The starting design is an antibody Fv that sits against the strands and loops of the lipoyl-binding domain of glycine cleavage system H protein from Synechocystis sp.

Starting design: VH: QVQLVESGGGVVRPGRSLRLSCAASGFTFSNYDMNWVRQAPGKGLEWVAYIDARLHDTYYRDSVKGRFTISRDDSKNTLYLQMNSLRTEDTAVYYCAREMFVEIGEFVINAAMDVWGLGTTVTVSS VL: DIVMTQSPLSLSVTPGEPASISCRSSQSLVISPYDSMLDWYLQKPGHSPQLLIYLASKRASGVPDRFSGSGSGTEYTLKISRVEAEDVGVYYCMQGDDFPYTFGQGTKLEIK

Target: TATIGLSAFAVDELGDIVFVELPEEGDKVEFEQSMGAVESVKAASDLYSPVTGTVIEKNSALEDQPELLNQDPYGEEGWLIKVR

Predicted structure:
Amino acid sequence: TATIGLSAFAVDELGDIVFVELPEEGDKVEFEQSMGAVESVKAASDLYSPVTGTVIEKNSALEDQPELLNQDPYGEEGWLIKVR
Amino acid sequence: QVQLVESGGGVVRPGRSLRLSCAASGFTFSNYDMNWVRQAPGKGLEWVAYIDARLHDTYYRDSVKGRFTISRDDSKNTLYLQMNSLRTEDTAVYYCAREMFVEIGEFVINAAMDVWGLGTTVTVSS
Amino acid sequence: DIVMTQSPLSLSVTPGEPASISCRSSQSLVISPYDSMLDWYLQKPGHSPQLLIYLASKRASGVPDRFSGSGSGTEYTLKISRVEAEDVGVYYCMQGDDFPYTFGQGTKLEIK
């Protein structure tokens, strides 16, 4: 089981995040395949999975408050998904 | 000066309870998943329990399920292991261990126990 | 549960000579083509375990480069290019791929 977040460096390069699309619980993600998207005021980027596995949890708070990624990408509310 | 210090070990009879504490300092405790790992005298390492940082989800080895409870108090930077219905086979040194973040591309994932405490000894004997 | 099997269980090495420890898992630990959830730990006599290698091949901070890890799938190897007196202790592999986390039996390394 792995908890996946964005690195602080990646969040810093994106700038203010306004939208996050995450895979659903039960979805399979595959290494280097798109699993979602992140959009900032300056750019949009696909999220390419760093691992292969099945999503067991997603951080649904990011759908309503994507700026949580900017506030603390390593914190309690800045994670993206958990994968088995 | 990242540090974990366990306490609460002792000698008890079977069927009794103990609560172990692990005091964390030098890092943002609330960001890290935590583990308990034990080692019986003269034996190898045995993982006991895990608690994640986010939702405080918990996982246990089968032999302790229903008897042990891992918990954390992020406001006090402390990890706990409540051990009920202790058995002689629970005799061990108990370590707390921090699970680290590793970077893979633009992401971080949890992997490996990079910081370990010194351990606290639990002896269960009649 | 994923069973982790180490070999050898005991190893006696002349200082300056290489050492190699194998670890086999009962199922694949691969999470990507490049990474496996396999760690190596060293427990020196009288001390807590310390992390040596994570993700099968990456050295933890402060670990000398004479230590290296390799492998994928179900077979993994820790190598020490030139054993030093300070390397004495018990080496454990551990899988972090699925709960419960499980360790190998340990390999005791001694100096001749």
């Amino acid at each position: 089981t792995a908890t996946i977040g964005l690195s602080a460096f990646a969040v810093d390069e994106l700038g203010d995040i306004v939208f996050v699309e995450l895979p659903e619980e039960g979805d399979k993600v595959e290494f280097e395949q798109s699993m979602g998207a992140v959009e900032s005021v300056k750019a949009a980027s696909d999220l390419y999975s760093p691992v292969t596995g099945t999503v067991i949890e997603k951080n649904s708070a990011l759908e309503d408050q994507p700026e949580l990624l900017n506030q603390d990408p390593y914190g309690e509310e800045g994670w993206l998904i958990k994968v088995r | 000066q990242v540090q974990l210090v366990e306490s609460g070990g002792g000698v008890v009879r079977p069927g009794r309870s103990l609560r172990l504490s692990c005091a964390a300092s030098g890092f943002t405790f609330s960001n890290y998943d935590m583990n308990w790992v034990r080692q019986a005298p003269g034996k190898g390492l045995e993982w006991v329990a895990y608690i994640d940082a986010r939702l405080h989800d918990t996982y246990y080895r089968d032999s302790v399920k229903g008897r042990f409870t891992i918990s954390r108090d992020d406001s006090k930077n402390t990890l706990y292991l409540q051990m009920n219905s202790l058995r002689t086979e629970d005799t061990a040194v108990y370590y707390c261990a921090r699970e680290m973040f590793v970077e893979i591309g633009e992401f971080v994932i949890n992997a490996a126990m990079d910081v370990w405490g010194l351990g606290t000894t639990v002896t269960v004997s009649s | 549960d994923i069973v982790m099997t180490q070999s050898p269980l005991s190893l006696s090495v002349t200082p300056g000579e290489p050492a190699s420890i194998s670890c086999r898992s009962s199922q694949s630990l691969v999470i990507s083509p490049y990474d496996s959830m396999l760690d190596w730990y060293l427990q020196k006599p009288g001390h807590s375990p310390q992390l040596l290698i994570y993700l099968a091949s990456k050295r933890a901070s402060g670990v000398p480069d004479r230590f290296s890890g390799s492998g994928s799938g179900t077979e993994y190897t820790l190598k020490i290019s030139r054993v030093e007196a300070e390397d004495v202790g018990v080496y454990y592999c551990m899988q972090g791929d699925d709960f419960p986390y499980t360790f190998g039996q340990g390999t005791k390394l001694e100096i001749k």

All structures are predicted, and every change in binding is a computational model's assessment of them, not a measurement. Binder residues carry H: (heavy chain) or L: (light chain), target residues have no prefix, and numbering is sequential along each chain.

CDR-H3 pairs its backbone with Gly5 and Ser7 and sets H:Phe107 among hydrophobic side chains. CDR-H2 faces Lys82 and the loop around Tyr74 and Trp79. CDR-L1 meets Phe31, Val51 and Thr52, while CDR-L3 reaches Thr1. Each variant is compared with the parent sequence, the best design up to that point.

The first variant is H:Val108Leu + L:Pro33Phe. H:Val108 shares a backbone hydrogen bond with Gly5 and lies against Gly5, Ser7 and Tyr74, while L:Pro33 rests on Phe31. Predicted binding is reduced. The complex cannot be modelled reliably, and the loss cannot be assigned to either mutation.

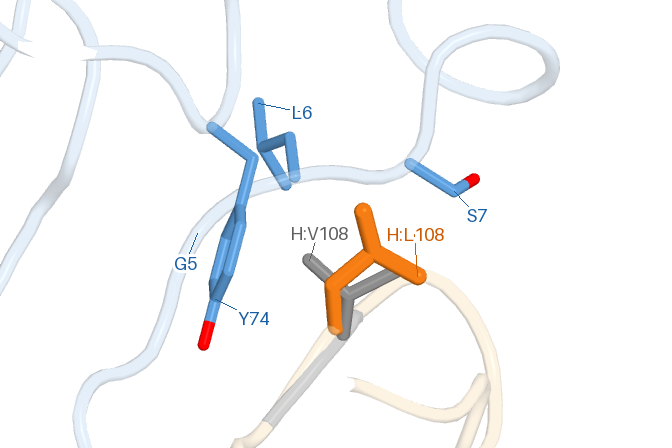
H:Val108Leu is shown with the old side chain in gray, the new one in orange, and target Gly5, Leu6, Ser7 and Tyr74 in blue. Dashes in these pictures mark polar contacts in a single prediction; some don't hold up in repeat predictions, and the text doesn't count them.

L:Ser32Asn changes a CDR-L1 residue that touches Phe31. Predicted binding is greatly improved, and this variant becomes the parent sequence. The asparagine keeps the Phe31 contact and adds a hydrogen bond to the Pro50 backbone, probably because its amide reaches farther than the serine hydroxyl.

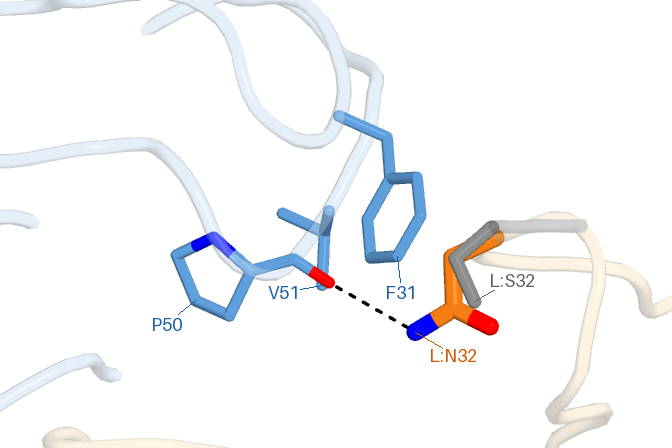
L:Ser32Asn is shown with target Phe31, Pro50 and Val51.

H:Glu103Asn removes the charge from a CDR-H3 residue that only grazes Ser7. Predicted binding is essentially unchanged, and the mutation is not kept. Asparagine makes the same marginal contact, suggesting that neither side chain contributes much.

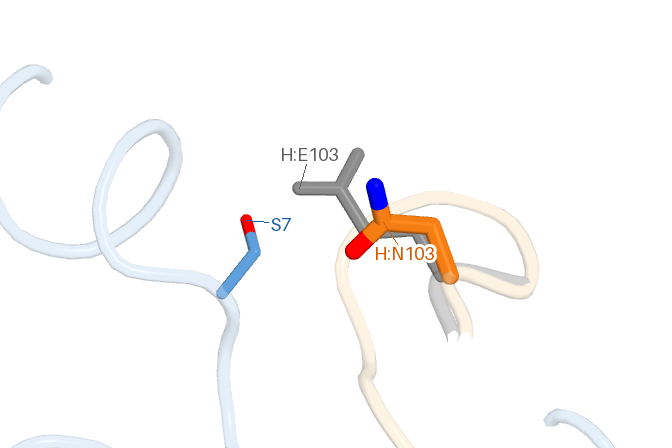
H:Glu103Asn appears beside target Ser7.

In H:Phe101Val + H:Ile104Met, the original CDR-H3 residues lean on Tyr74 and Pro50, respectively. The pair improves predicted binding, and both mutations enter the parent sequence. The new side chains keep the same partners. A better fit is possible, but the contacts do not explain the gain or show which mutation supplies it.

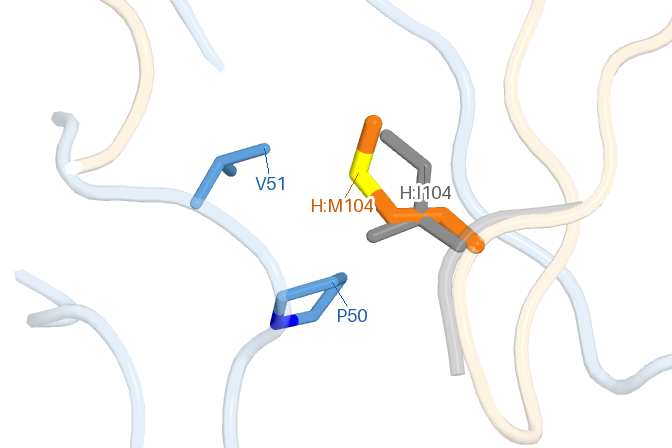
H:Ile104Met is drawn with target Pro50 and Val51.

H:Asp57Arg reverses a CDR-H2 charge that forms a salt bridge with Lys82 but also lies near the like-charged Glu57. Predicted binding is sharply reduced. No dependable model of the complex results. The likely cost is exchanging attraction to Lys82 for repulsion, which any pairing with Glu57 apparently fails to offset.

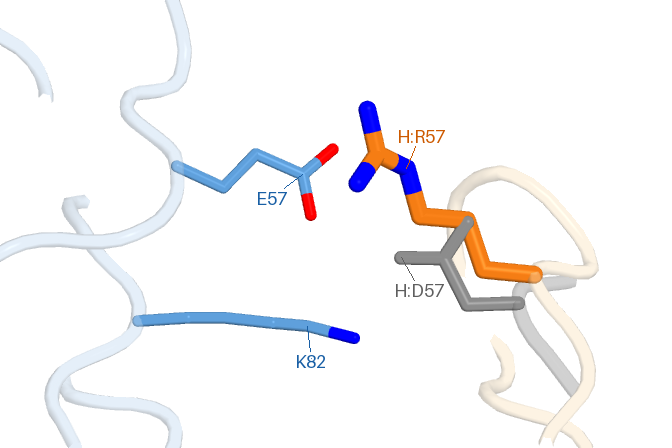
H:Asp57Arg is shown with target Glu57 and Lys82.

H:Asp57Leu + H:Val108Gly replaces the same salt-bridging aspartate and the valine that pairs with Gly5. The result is a large reduction in predicted binding, with the Fv's placement uncertain. Leucine cannot balance the charge of Lys82, and glycine gives up side-chain packing and may loosen the loop. Either could be responsible.

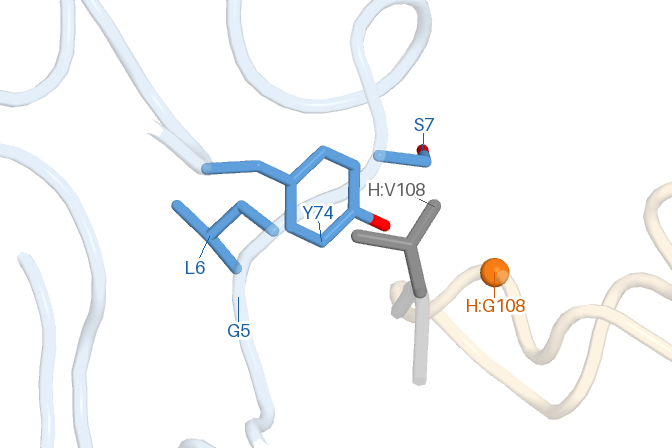
H:Val108Gly appears with target Gly5, Leu6, Ser7 and Tyr74.

H:Val108Pro changes only the valine, whose backbone bonds to Gly5. Predicted binding is strongly reduced. The new contacts cannot be established, but proline lacks an amide hydrogen and restricts the backbone, so it probably disrupts pairing with the target strand.

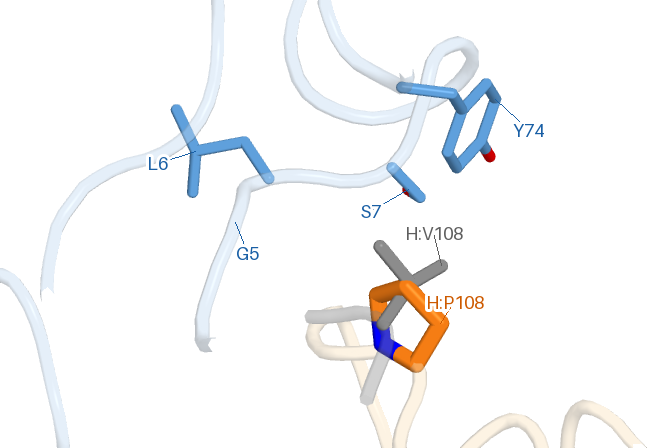
H:Val108Pro is drawn with target Gly5, Leu6, Ser7 and Tyr74.

H:Phe107Pro + H:Val108Ile alters that valine and its neighbour, whose ring nestles among Ile4, Leu6, Met35, Leu47, Tyr48, Pro50 and Leu80. Predicted binding is greatly reduced, and no clear binding geometry emerges. Losing the ring seems a likelier cause than the conservative change to isoleucine, although the two are not tested separately.

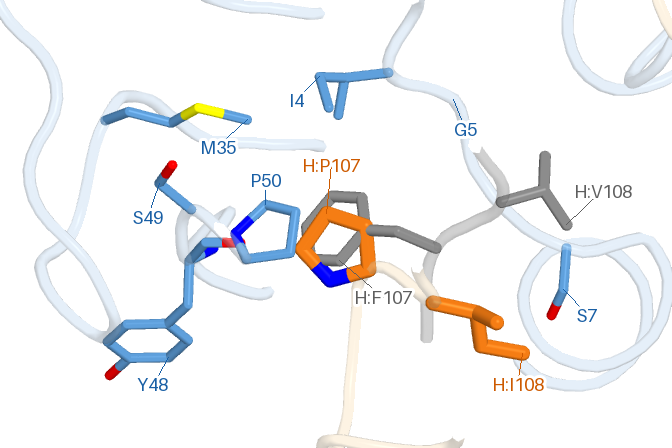
H:Phe107Pro + H:Val108Ile is shown with target Ile4, Gly5, Ser7, Met35, Tyr48 and Pro50.

H:Asn110Arg replaces a CDR-H3 residue that hydrogen-bonds to the Thr3 backbone and, through its own backbone, to Tyr74. This substantially reduces predicted binding. Arginine bonds to the Tyr74 backbone instead, and H:Arg54 loses its bond there. H:Asn31 gains contact with Tyr74, but H:Val101 leaves that residue and H:Leu55 leaves Trp79. The long side chain appears to displace useful neighbouring interactions.

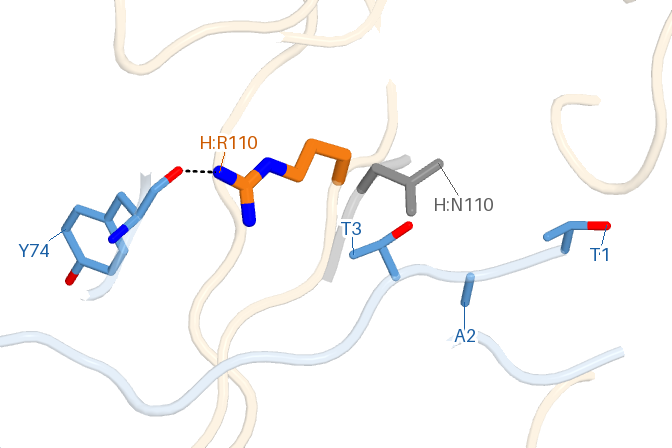
H:Asn110Arg appears with target Thr1, Ala2, Thr3 and Tyr74.

H:Asn31Tyr + H:Leu55Tyr changes a CDR-H1 asparagine that brushes Asp72 and Gly75 and a CDR-H2 leucine that rests on Trp79. Predicted binding is much reduced. H:Tyr31 hydrogen-bonds to Asp72 and contacts Tyr74 and Gly75, while H:Tyr55 keeps Trp79 and bonds to Asn59. However, H:Val101 and H:Met104 lose their packing, and H:Asn110 its bond to Tyr74. Accommodating the rings may shift CDR-H3 at a cost greater than the new contacts repay.

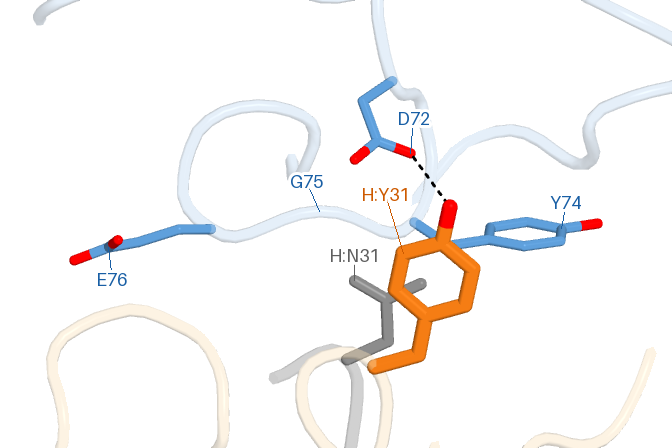
H:Asn31Tyr is drawn with target Asp72, Tyr74, Gly75 and Glu76.

H:Phe107Tyr + H:Val108Phe modifies the ring in the hydrophobic pocket and the valine paired with Gly5. Predicted binding stays about the same, and the parent sequence is retained. H:Tyr107 packs less widely but hydrogen-bonds to the Tyr48 backbone, while H:Phe108 keeps the Gly5 bond and reaches Ile4 and Leu6. H:Glu103 gains a bond to Tyr74, whereas H:Met104, H:Ile109 and H:Asn110 lose contacts. Gains and losses seem to cancel, and a large residue can evidently fit at H:108 in this setting.

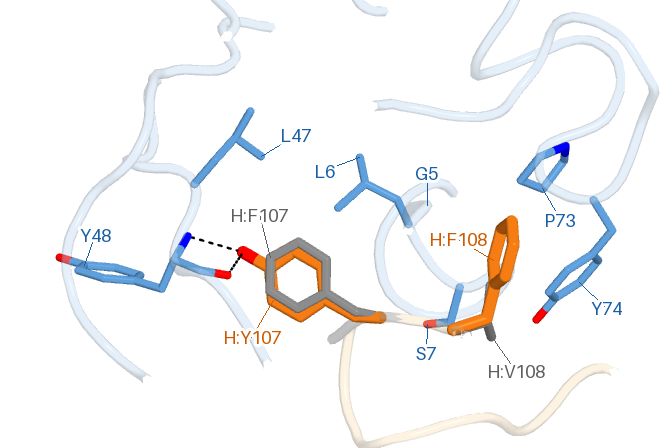
H:Phe107Tyr + H:Val108Phe is shown with target Gly5, Leu6, Ser7, Leu47, Tyr48 and Tyr74.

H:Arg54Trp replaces a CDR-H2 arginine that lies along Thr3, Tyr74, Gly75, Glu76 and Trp79 and hydrogen-bonds to the Tyr74 backbone. A large reduction in predicted binding follows. Tryptophan touches only Glu76 and Trp79, and H:Asn110 loses its Tyr74 bond. A rigid, neutral ring probably cannot reproduce arginine's reach and hydrogen bonding along this acidic loop.

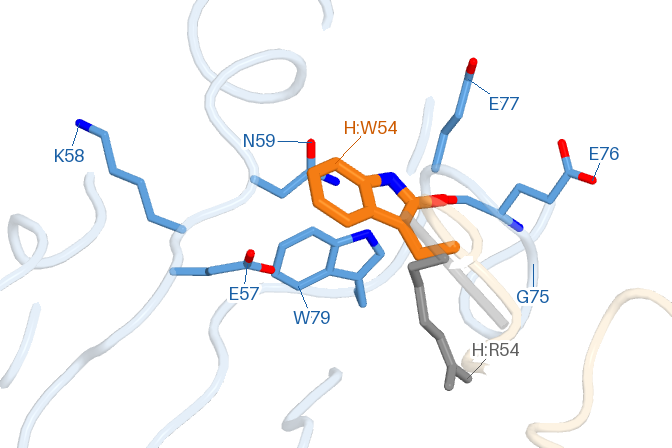
H:Arg54Trp appears with target Glu57, Asn59, Gly75, Glu76 and Trp79.

H:Asp33Asn neutralizes a CDR-H1 residue with no persistent target contact. Predicted binding is sharply reduced. Asparagine also stays clear of the target, but H:Arg54 loses its Thr3 contact and Tyr74 bond, and H:Val101 leaves Tyr74. The effect looks indirect: the aspartate's charge may help position H:Arg54.

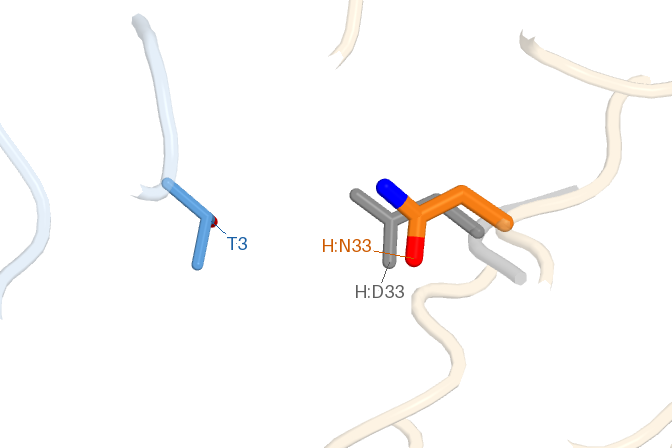
H:Asp33Asn is drawn with target Thr3.

H:Phe107Leu + H:Asn110Gln changes the pocket phenylalanine and the asparagine bonded to Thr3 and Tyr74. Together they reduce predicted binding. Leucine touches Ile4, Gly5, Leu6 and Pro50 but misses Met35, Leu47, Tyr48 and Leu80, and glutamine holds Thr3 but not Tyr74. Contacts appear elsewhere, including a bond from H:Glu106 to Ser45, while H:Ile109 leaves Ile4 and L:Phe99 leaves Thr1. An underfilled pocket is a plausible cause, though either mutation may contribute.

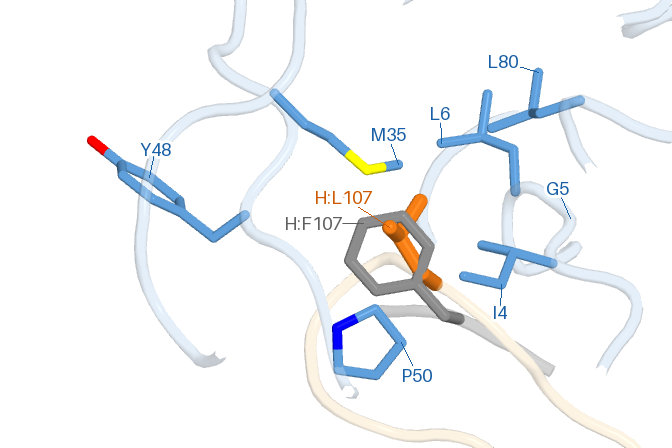
H:Phe107Leu is shown with target Ile4, Gly5, Leu6, Met35, Tyr48, Pro50 and Leu80.

H:Leu55Thr puts a smaller, polar residue in place of the leucine on Trp79. Predicted binding is improved, and the mutation joins the parent sequence. Threonine keeps Trp79, meets Glu57 and Lys82, and hydrogen-bonds to the lysine. Nearby, H:Asp52 gains a bond to Thr3 and H:His56 a bond to Glu76. A compact hydroxyl-bearing side chain probably suits this charged surface and lets CDR-H2 settle closer.

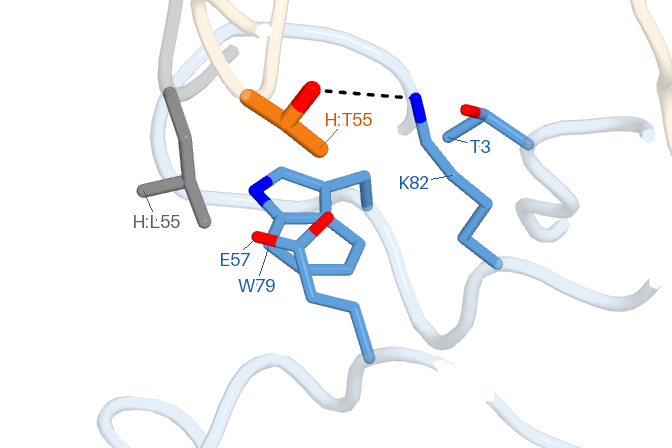
H:Leu55Thr appears with target Thr3, Glu57, Trp79 and Lys82.

H:Arg54Glu + H:Tyr59Asn replaces the arginine along the Tyr74 loop and a CDR-H2 tyrosine hydrogen-bonded to Lys82. Predicted binding is greatly reduced. Glutamate forms a salt bridge with Lys82 but gives up Thr3, Tyr74 and Gly75, and H:Asn59 makes no lasting contact. H:Asp52 and H:Thr55 lose their hydrogen bonds to Thr3 and Lys82, respectively. The added salt bridge apparently cannot compensate for the disturbed network.

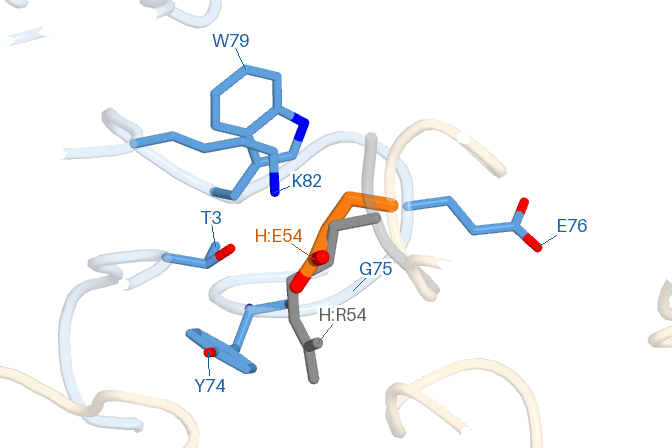
H:Arg54Glu is drawn with target Thr3, Tyr74, Gly75, Glu76, Trp79 and Lys82.

H:Arg54Pro + H:Glu106Ile changes the same arginine and a CDR-H3 glutamate that touches Ala10 and pairs backbones with Ser7. The variant shows strongly reduced predicted binding. Isoleucine preserves those contacts and adds Leu6, but proline reaches only Trp79, and H:Asp52, H:Thr55 and H:His56 all lose interactions. This pattern suggests the missing arginine is the main cost, although the pair does not isolate it.

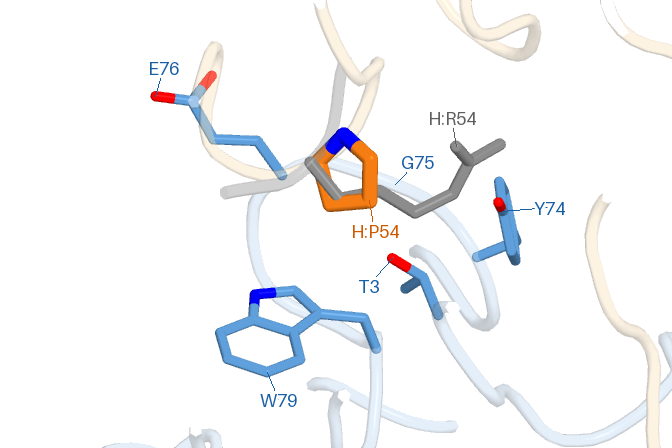
H:Arg54Pro is shown with target Thr3, Tyr74, Gly75, Glu76 and Trp79.

The best design overall is H:Leu55Thr + H:Phe101Val + H:Ile104Met + L:Ser32Asn. Its predicted binding is greatly improved over the start, and its interface is modelled with confidence.

Final design: VH: QVQLVESGGGVVRPGRSLRLSCAASGFTFSNYDMNWVRQAPGKGLEWVAYIDARTHDTYYRDSVKGRFTISRDDSKNTLYLQMNSLRTEDTAVYYCAREMVVEMGEFVINAAMDVWGLGTTVTVSS VL: DIVMTQSPLSLSVTPGEPASISCRSSQSLVINPYDSMLDWYLQKPGHSPQLLIYLASKRASGVPDRFSGSGSGTEYTLKISRVEAEDVGVYYCMQGDDFPYTFGQGTKLEIK

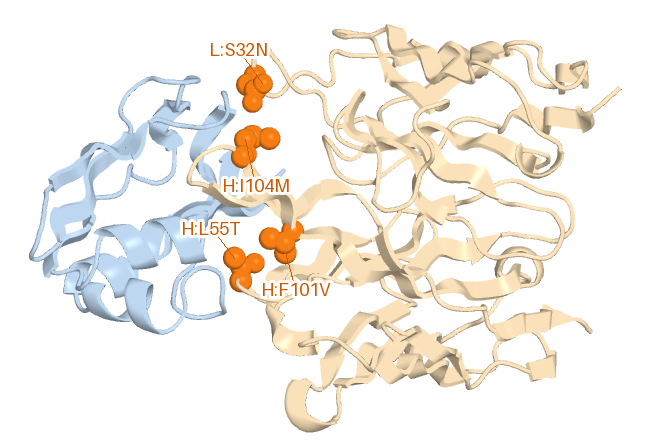
The whole final complex is shown with the target in pale blue, the binder in pale orange, and side chains that differ from the start as orange spheres.

Against this target, the predictions favor a CDR-H3 that pairs its backbone with Gly5 and Ser7 and places an aromatic ring at H:107, among Leu6, Tyr48 and Pro50. H:108 should sustain the Gly5 bond, as valine does and as phenylalanine does alongside H:Tyr107. Asparagine is preferred at H:110, and H:Val101 and H:Met104 are favored as a pair, while H:103 accepts glutamate or asparagine. On the light chain, L:Asn32 supplies an amide that reaches the Pro50 backbone.

In CDR-H2, the predictions favor arginine at H:54 along the Tyr74 loop, with small, polar H:Thr55 and acidic H:Asp57 around Lys82. They also favor keeping H:Asp33 in CDR-H1, despite its lack of direct contact. They disfavor proline in the paired stretch of CDR-H3, arginine at H:57 or H:110, tyrosines together at H:31 and H:55, and new contacts won at the expense of the existing hydrogen bonds around Thr3 and Tyr74.